The target is Group-specific protein, from Bacillaceae.

Target sequence: MSTEKEAVGEYIRNLQGKGFQFKEDAIGFIYFGMDYANANEKLVKIAIEMTLKVQKRFDGSFYLSLLETLKSENIQDKREAYQFIKQKQLL

Starting minibinder sequence: QFLRILRRLLRRAARSGSSSAFLFAAAVILYASNGVDVDEFFRENPEFLRTPEGQEFVKYVRYRKRILQ

Predicted structure:
């Protein structure tokens, strides 16, 4: 049982229930990024949320680039991620 | 090398009906591993740019280079 991937799946379904649109291949991008960056559930959720805030839609390429950057900068919580995004002038 | 591997993966995906996520993932891994000149690659392989996977890969490179790096 992959508990972290189940939690990410529930998060995505919750966002869909709120009206956020995820294209058919978006799930593949999300899980690929999680594995490729060796990111935990918390960081994946942060990357998804920040992507939606910045791009106003799920953008898989932005998500993956952001997730990799958050991991390499050792950013591990939402406040740090938000400050990083503000410093890049994306909000 | 990178270009030849990517072309082979594109042909396999077209033949087998593999998902676009697989081709995108392969391109990301190859880009990270090889430091390929992306502009030269796309100039020599315009057919990849016409695919959804190619368009996503171009965006990914731009985000990495211009915005988050």

All structures and binding effects described here are computational predictions, not measurements.

Q: Claim: the F24L/A25V/A26K/Y60R variant is a better binder than the starting sequence. Agree or disagree?

A: Disagree; it is predicted to bind far worse, and it has no reliable placement on the target. In the starting binder, Phe24 rests on target Phe29 and Leu64, and Ala25 on target Phe32. Binder Tyr60 lies across target Ser61, Leu64, Ser65 and Glu68, hydrogen-bonding to the last. A flexible arginine may be a poor substitute for that broad ring, though the other mutations could share the blame. The starting sequence remains the parent.

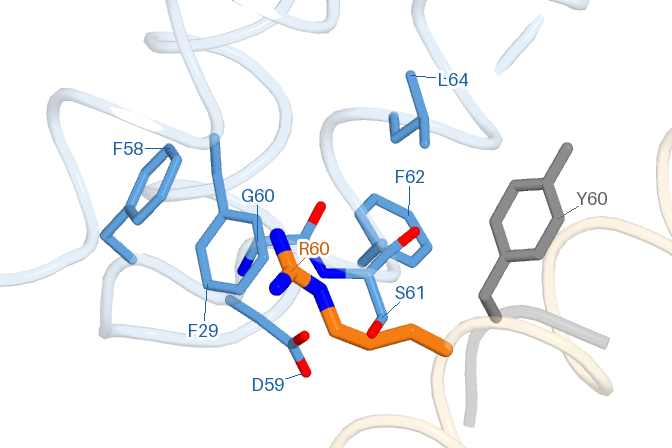
Y60R overlaid on the parent's pose, with the old side chain gray, the new one orange, and target residues, including Ser61 and Leu64, blue. Throughout, dashed lines are the polar contacts of just the one model drawn; some don't hold up in repeat predictions, and the text doesn't count them.

Q: Does the F2L/S16I/A32R variant retain less affinity for the target than the parent sequence?

A: No, its predicted affinity is about the same. Binder Ala32 only grazes target Tyr36, whereas the longer Arg32 lies against that ring and forms a salt bridge with target Glu68. Binder positions 2 and 16 make no lasting contact before or after. Binder Arg64 stops packing on Glu68, which may offset the gain. The mutations are not kept.

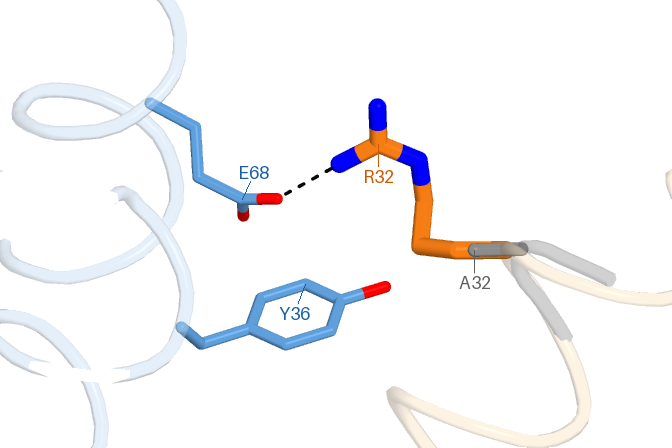
A32R beside target Tyr36 and Glu68.

Q: Could you tell me whether V28S/I29V/E56L/K59H weakens or strengthens the binder's grip?

A: It greatly weakens the predicted grip, leaving no trustworthy pose. In the parent sequence, Val28 and Ile29 cover target Phe32 and Tyr36, Glu56 hydrogen-bonds to target Ser61, and Lys59 pairs with target Asp59. The variant probably thins a hydrophobic patch and disrupts polar contacts at the same time. The parent stays.

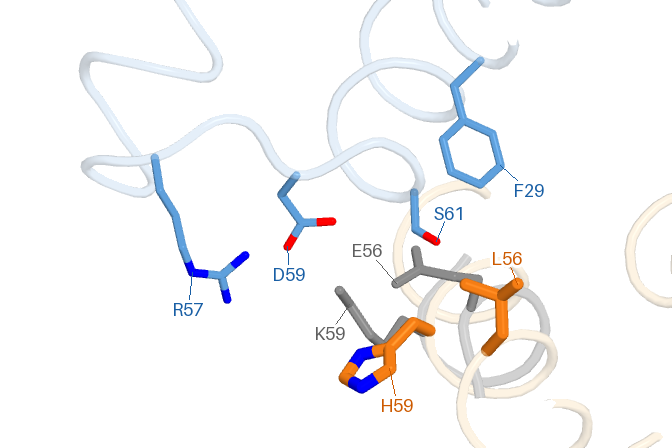
E56L/K59H overlaid on the parent's pose, near target Arg57, Asp59 and Ser61.

Q: Weaker or stronger: the binder with Y63N?

A: Weaker, by prediction, and its position on the target becomes uncertain. Binder Tyr63 hydrogen-bonds to target Gln55 and Asp59 and packs against Asp59, Ser61 and Phe62. Asparagine can also form hydrogen bonds, but it is much shorter and has no ring, so this single mutation suggests that reach or packing surface matters here. It is dropped.

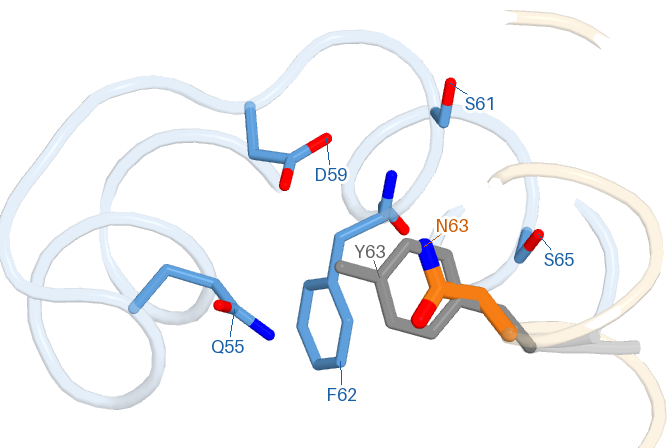
Y63N with target Gln55, Asp59, Ser61 and Phe62.

Q: Claim: the Q1R/A32R/Y63F/I67L variant binds better than the parent sequence. Agree or disagree?

A: Agree, it is predicted to bind better. Binder Phe63 gives up the tyrosine's hydrogen bonds but stays against target Ser61 and Phe62, suggesting that the ring matters more than the hydroxyl. Where binder Ile67 touched target Leu90, Leu67 settles against target Ser65, Leu66 and Thr69 and makes a backbone hydrogen bond to Lys88. Binder Arg32 again pairs with target Glu68, while Arg1 finds no stable partner. No mutation can be credited alone, and all four enter the parent sequence.

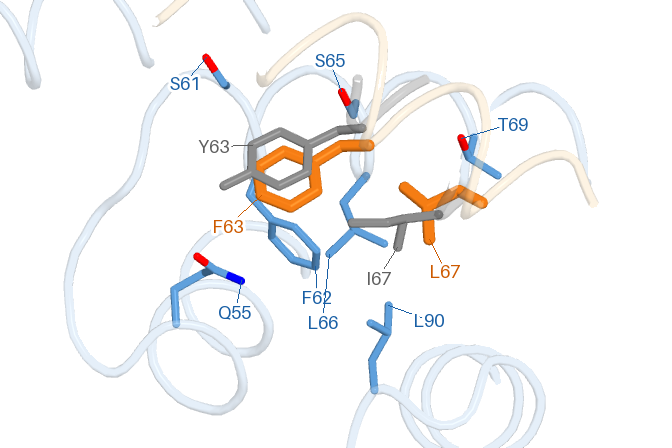
Y63F/I67L with target Ser61, Phe62, Ser65, Leu66, Thr69 and Leu90.

Q: Does the F2L/S16I/A21L/F24K variant have less affinity than the parent sequence?

A: No, it is computed to have more. Binder Lys24 trades the phenylalanine's packing on target Phe29 and Ser61 for a salt bridge with target Asp25. Binder Leu21 covers target Gly28 and Phe29, where alanine met Asp25 and Phe29; glycine's lack of a side chain plausibly leaves room for the larger residue.

Binder Leu2 and Ile16, which made no lasting contact when tried earlier, now reach the target, the former at Tyr36 and the latter at Glu24 and Asp25. In the same first helix, Ile5 gains target Phe32 and Arg8 pairs with target Asp35, despite nearing the target's positive Lys5. What a mutation does evidently depends on its company. All four are carried forward.

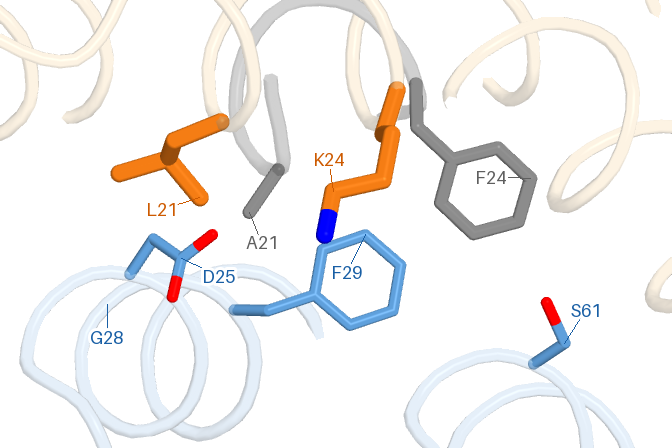
A21L/F24K with target Asp25, Gly28, Phe29 and Ser61.

Q: Would you say that N34A weakens or strengthens the grip on the target?

A: It strengthens the modelled grip. Neither asparagine nor alanine at this position in the binder's second helix holds on to the target, but neighboring Ser33 gains a hydrogen bond to target Tyr36. Alanine favors helices more than asparagine does, so it may steady this segment. N34A joins the parent sequence.

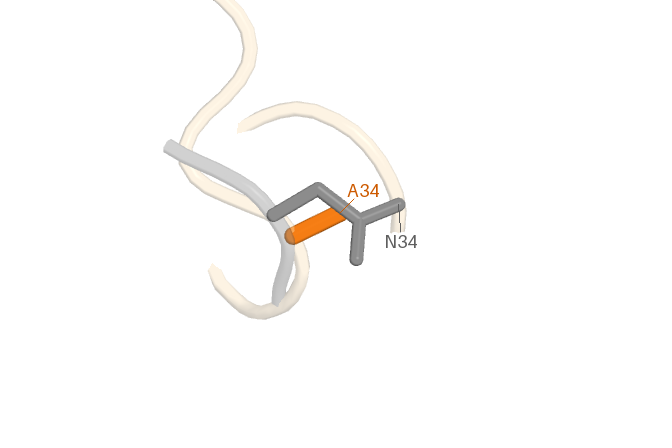
N34A, with no target residue close enough to be drawn.

Q: Weaker or stronger: the binder with R8K/I29M/Y60G/F63Y?

A: Much weaker in the prediction, with no dependable bound arrangement. Glycine removes the binder's Tyr60 ring from its bed around target Leu64 and Ser65, and may loosen the fourth helix too. The binder residues facing target Asp35, Phe32 and Phe62 also change, so Y60G is only a likely suspect. The parent sequence is unchanged.

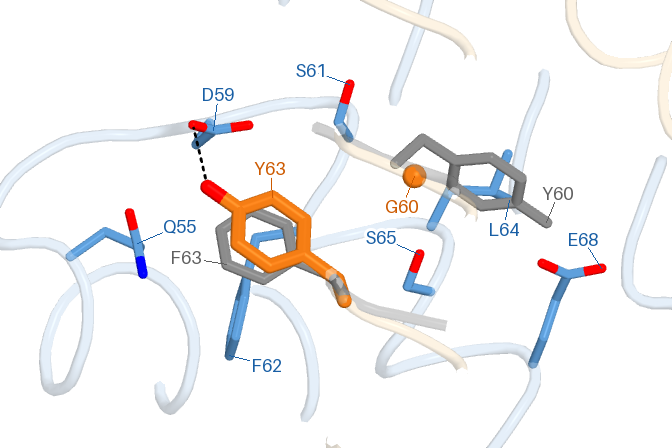
Y60G/F63Y with target Ser61, Phe62, Leu64, Ser65 and Glu68.

Q: Claim: the L30R/V36N variant is a better binder than the parent sequence. Agree or disagree?

A: Agree, it is expected to bind better. Binder position 30, in the second helix, and position 36, in a loop, have no persistent target contact in either form. Elsewhere, binder Ser33 and Arg64 lose their hydrogen bonds to target Tyr36 and Thr69, respectively. The contacts do not explain the improvement, although polar side chains may suit these positions better. Both mutations are kept.

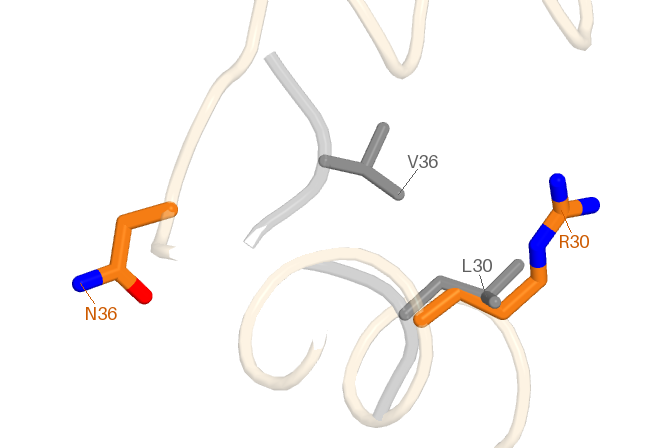
L30R/V36N, with no target residue near enough to appear.

Q: Does the E40R variant retain less affinity than the parent sequence?

A: No, it retains about the same computed affinity. Position 40 sits in the binder's third helix, and neither glutamate nor arginine engages the target from there, which probably explains why reversing the charge matters so little. The parent keeps Glu40.

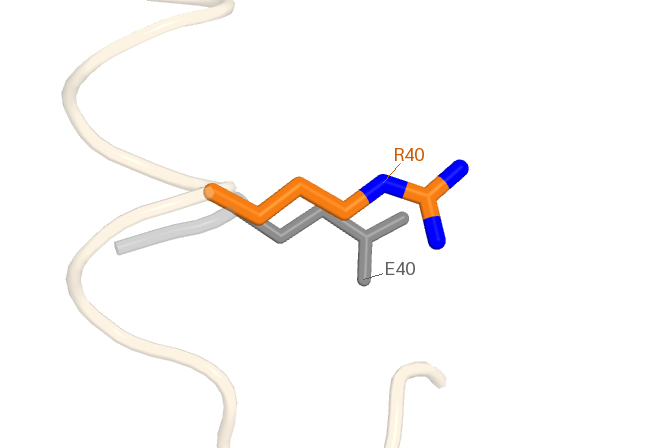
E40R, with no target residue within drawing range.

Q: Could you advise me whether L21I/A25Y/F63Q/L67V weakens or strengthens the grip?

A: It is predicted to weaken it sharply, and no convincing complex emerges. Binder Ala25 sits against target Phe32, where tyrosine may not fit. Glutamine removes the ring facing target Phe62, while isoleucine and valine branch closer to the backbone than the interface leucines they replace. Any of these could spoil the fit, and none is kept.

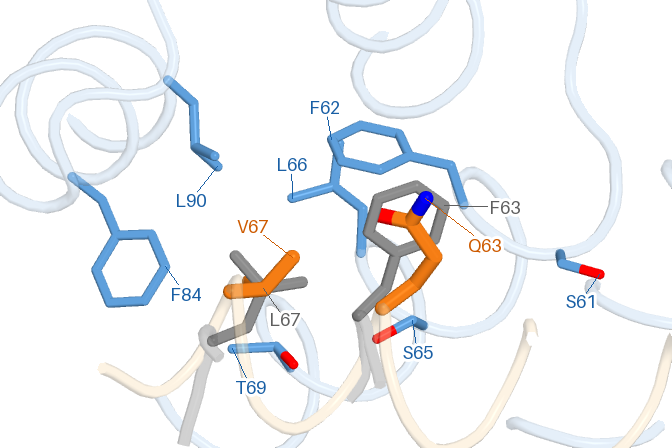
F63Q/L67V with target Ser61, Phe62, Ser65, Leu66 and Thr69.

Q: Weaker or stronger: the binder with I5Y/I16L/F63Y/R66Q?

A: Far weaker, as modelled, and the pose is too uncertain to read. In the parent sequence, Ile5 nestles against target Phe32, Asp35 and Tyr36, and Ile16 touches target Glu24. Binder Arg66 lies on target Leu90 and hydrogen-bonds to the backbone of Lys88. Crowding by binder Tyr5 is one possible cause, but it cannot be separated from the other changes. The parent stands.

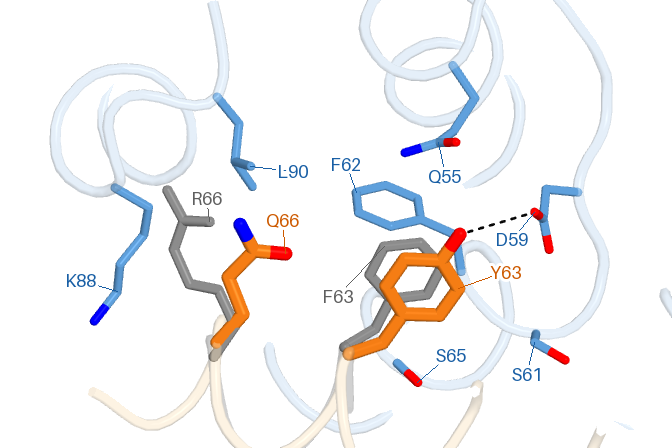
F63Y/R66Q with target Asp59, Phe62, Lys88 and Leu90.

Q: Claim: the S18H/R32Y/E56L/L67N variant binds better than the parent sequence. Agree or disagree?

A: Disagree; predicted binding is far worse, with no well-defined pose. Every replaced residue had a partner: binder Ser18 hydrogen-bonded to target Asp25, binder Arg32 paired with target Glu68, and binder Glu56 hydrogen-bonded to target Ser61. L67N also puts a polar amide where leucine met target Leu66, probably a poor exchange. The variant is set aside.

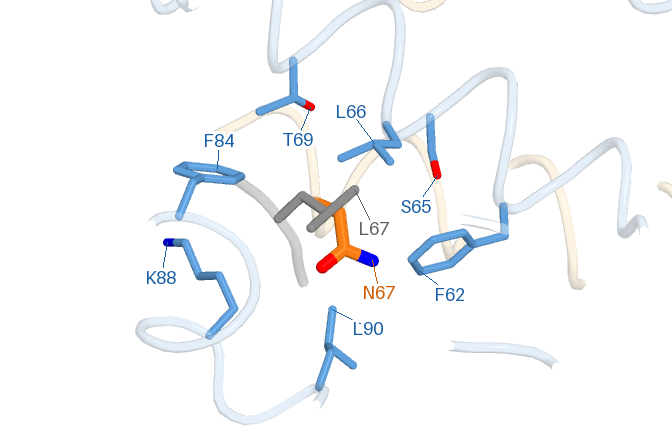
L67N overlaid on the parent's pose, near target Ser65, Leu66, Thr69 and Lys88.

Q: Does the I29V variant retain less affinity for the target than the parent sequence?

A: Yes, it is predicted to retain far less. Binder Ile29 presses against target Phe32 and Tyr36, while valine, just one methylene group smaller, keeps steady contact with neither. Binder Tyr60 and Arg64 gain contacts around target Ser65 and Thr69, but these do not make up the loss. This lone mutation suggests that the aromatic patch needs isoleucine's full reach. Ile29 stays.

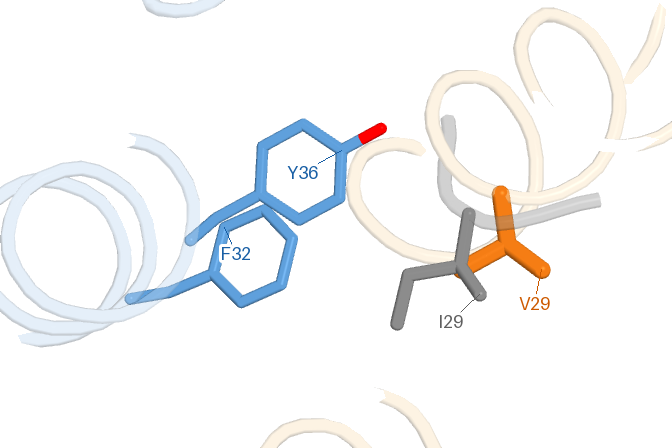
I29V beside target Phe32 and Tyr36.

Q: Can you say whether R8K/Y60N weakens or strengthens the binder's hold?

A: It greatly weakens the computed hold, and the binder cannot be placed with confidence. Lysine preserves the charge that binder Arg8 offers target Asp35, though with different geometry. Asparagine is unlikely to span target Ser61 to Glu68 as binder Tyr60 does. Losing the ring seems the likelier cause, but neither mutation is tested alone. Both are discarded.

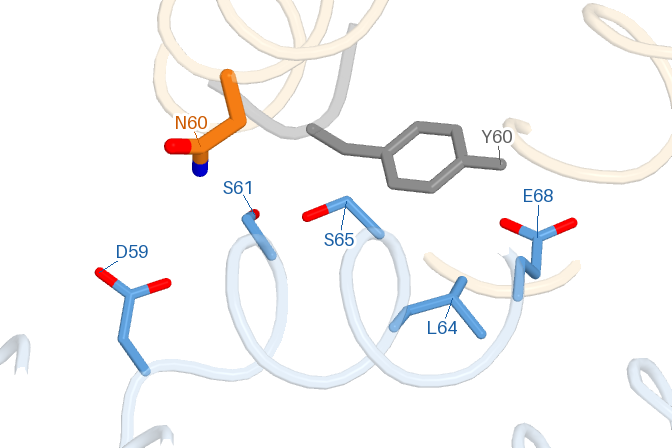
Y60N overlaid on the parent's pose, near target Ser61, Leu64, Ser65 and Glu68.

Q: Weaker or stronger: the binder with I5L/R12A/F63Y?

A: Much weaker, according to the prediction. Binder Leu5 keeps target Tyr36 but loses Phe32 and Asp35, and binder Ala12 gives up the arginine's packing on target Gly28 and Tyr31. Binder Ile29 also comes away from target Phe32 and Tyr36. Binder Tyr63 does regain hydrogen bonds to target Gln55 and Asp59, but they apparently cannot repay so much lost packing. The parent sequence is retained.

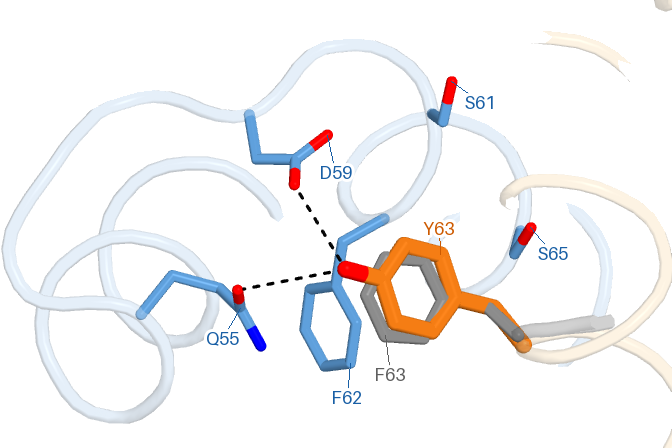
F63Y with target Gln55, Asp59, Ser61 and Phe62.

Q: Claim: the R12E/S33E/E40R variant is a better binder than the parent sequence. Agree or disagree?

A: Agree, its modelled binding is better. Binder Glu12 loses the arginine's contacts with target Gly28 and Tyr31, so these appear dispensable. Binder Glu33 hydrogen-bonds to target Tyr36, which serine no longer did, and binder Arg15 and Arg64 gain salt bridges with target Glu24 and Glu68, respectively. E40R still contacts nothing and made little difference alone, which hints that the gain comes from the other mutations. All three pass into the parent sequence.

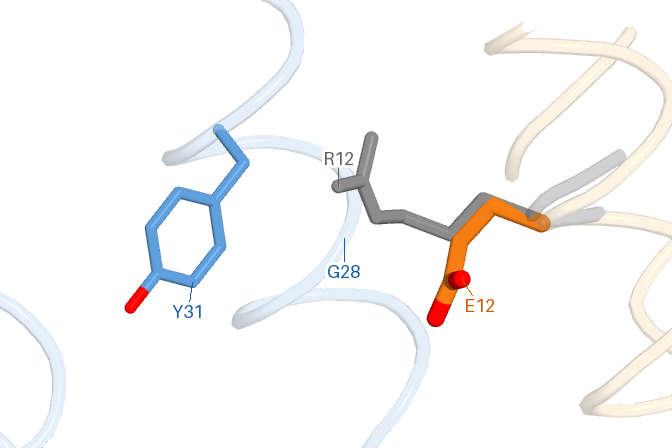
R12E beside target Gly28 and Tyr31.

Q: Does the R66I variant have less affinity than the parent sequence?

A: No, its expected affinity is about equal. Both arginine and isoleucine at this position in the binder's fourth helix lean on target Leu90, suggesting that a hydrocarbon surface is enough for that contact. Arg66 is retained.

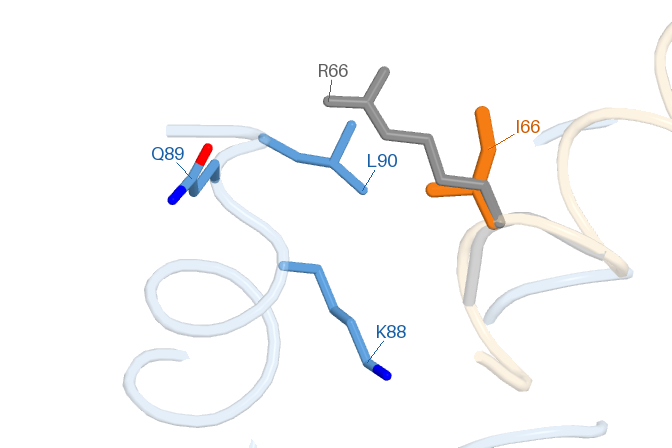
R66I with target Lys88, Gln89 and Leu90.

The best design overall is the parent sequence left by R12E/S33E/E40R, and it is predicted to bind far better than the start. Altogether it carries Q1R/F2L/R12E/S16I/A21L/F24K/L30R/A32R/S33E/N34A/V36N/E40R/Y63F/I67L.

Final sequence: RLLRILRRLLREAARIGSSSLFLKAAAVIRYREAGNDVDRFFRENPEFLRTPEGQEFVKYVRFRKRLLQ

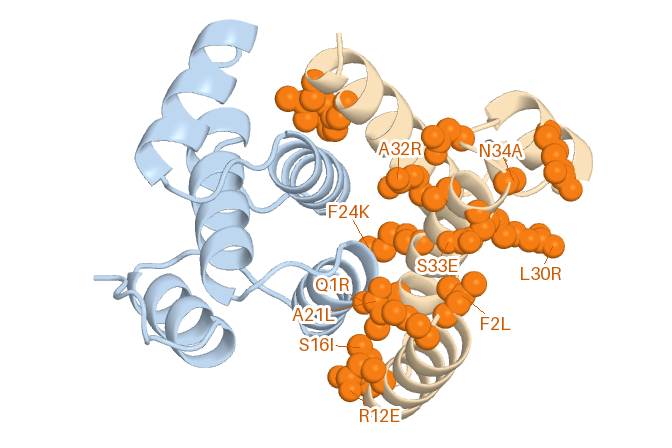
The whole final complex, with the target pale blue, the binder pale orange, and side chains that differ from the start as orange spheres.

The predictions favor a binder that fits closely against two areas of this target. Around target Phe32 and Tyr36, they favor aliphatic side chains of the appropriate size: binder Ile5, Ala25, Val28 and Ile29, with Leu21 nearby over target Gly28 and Phe29. The evidence is most direct for Ile29. Along the target stretch from Ser61 to Thr69, they favor rings at binder positions 60 and 63, tyrosine and phenylalanine in the best design, and leucine at 67.

Around this packing, the favored design meets the target's acidic residues with positive charges: binder Arg8 with target Asp35, Arg15 with Glu24, Lys24 with Asp25, Lys59 with Asp59, and Arg32 and Arg64 with Glu68. Binder Glu33 and Glu56 add hydrogen bonds to target Tyr36 and Ser61. Away from direct contact, the predictions prefer binder Ala34 and the polar pair Arg30 and Asn36, and tolerate the changes tried at 40 and 66.

They argue against shortening binder Ile29 or replacing the ring at 63 with a small polar side chain. Less directly, because other mutations came along, they also argue against removing Tyr60, adding bulk at 5 or 25, or making 28 or 67 polar. Above all, they discourage giving up packing on target Phe32 and Tyr36 in exchange for hydrogen bonds elsewhere.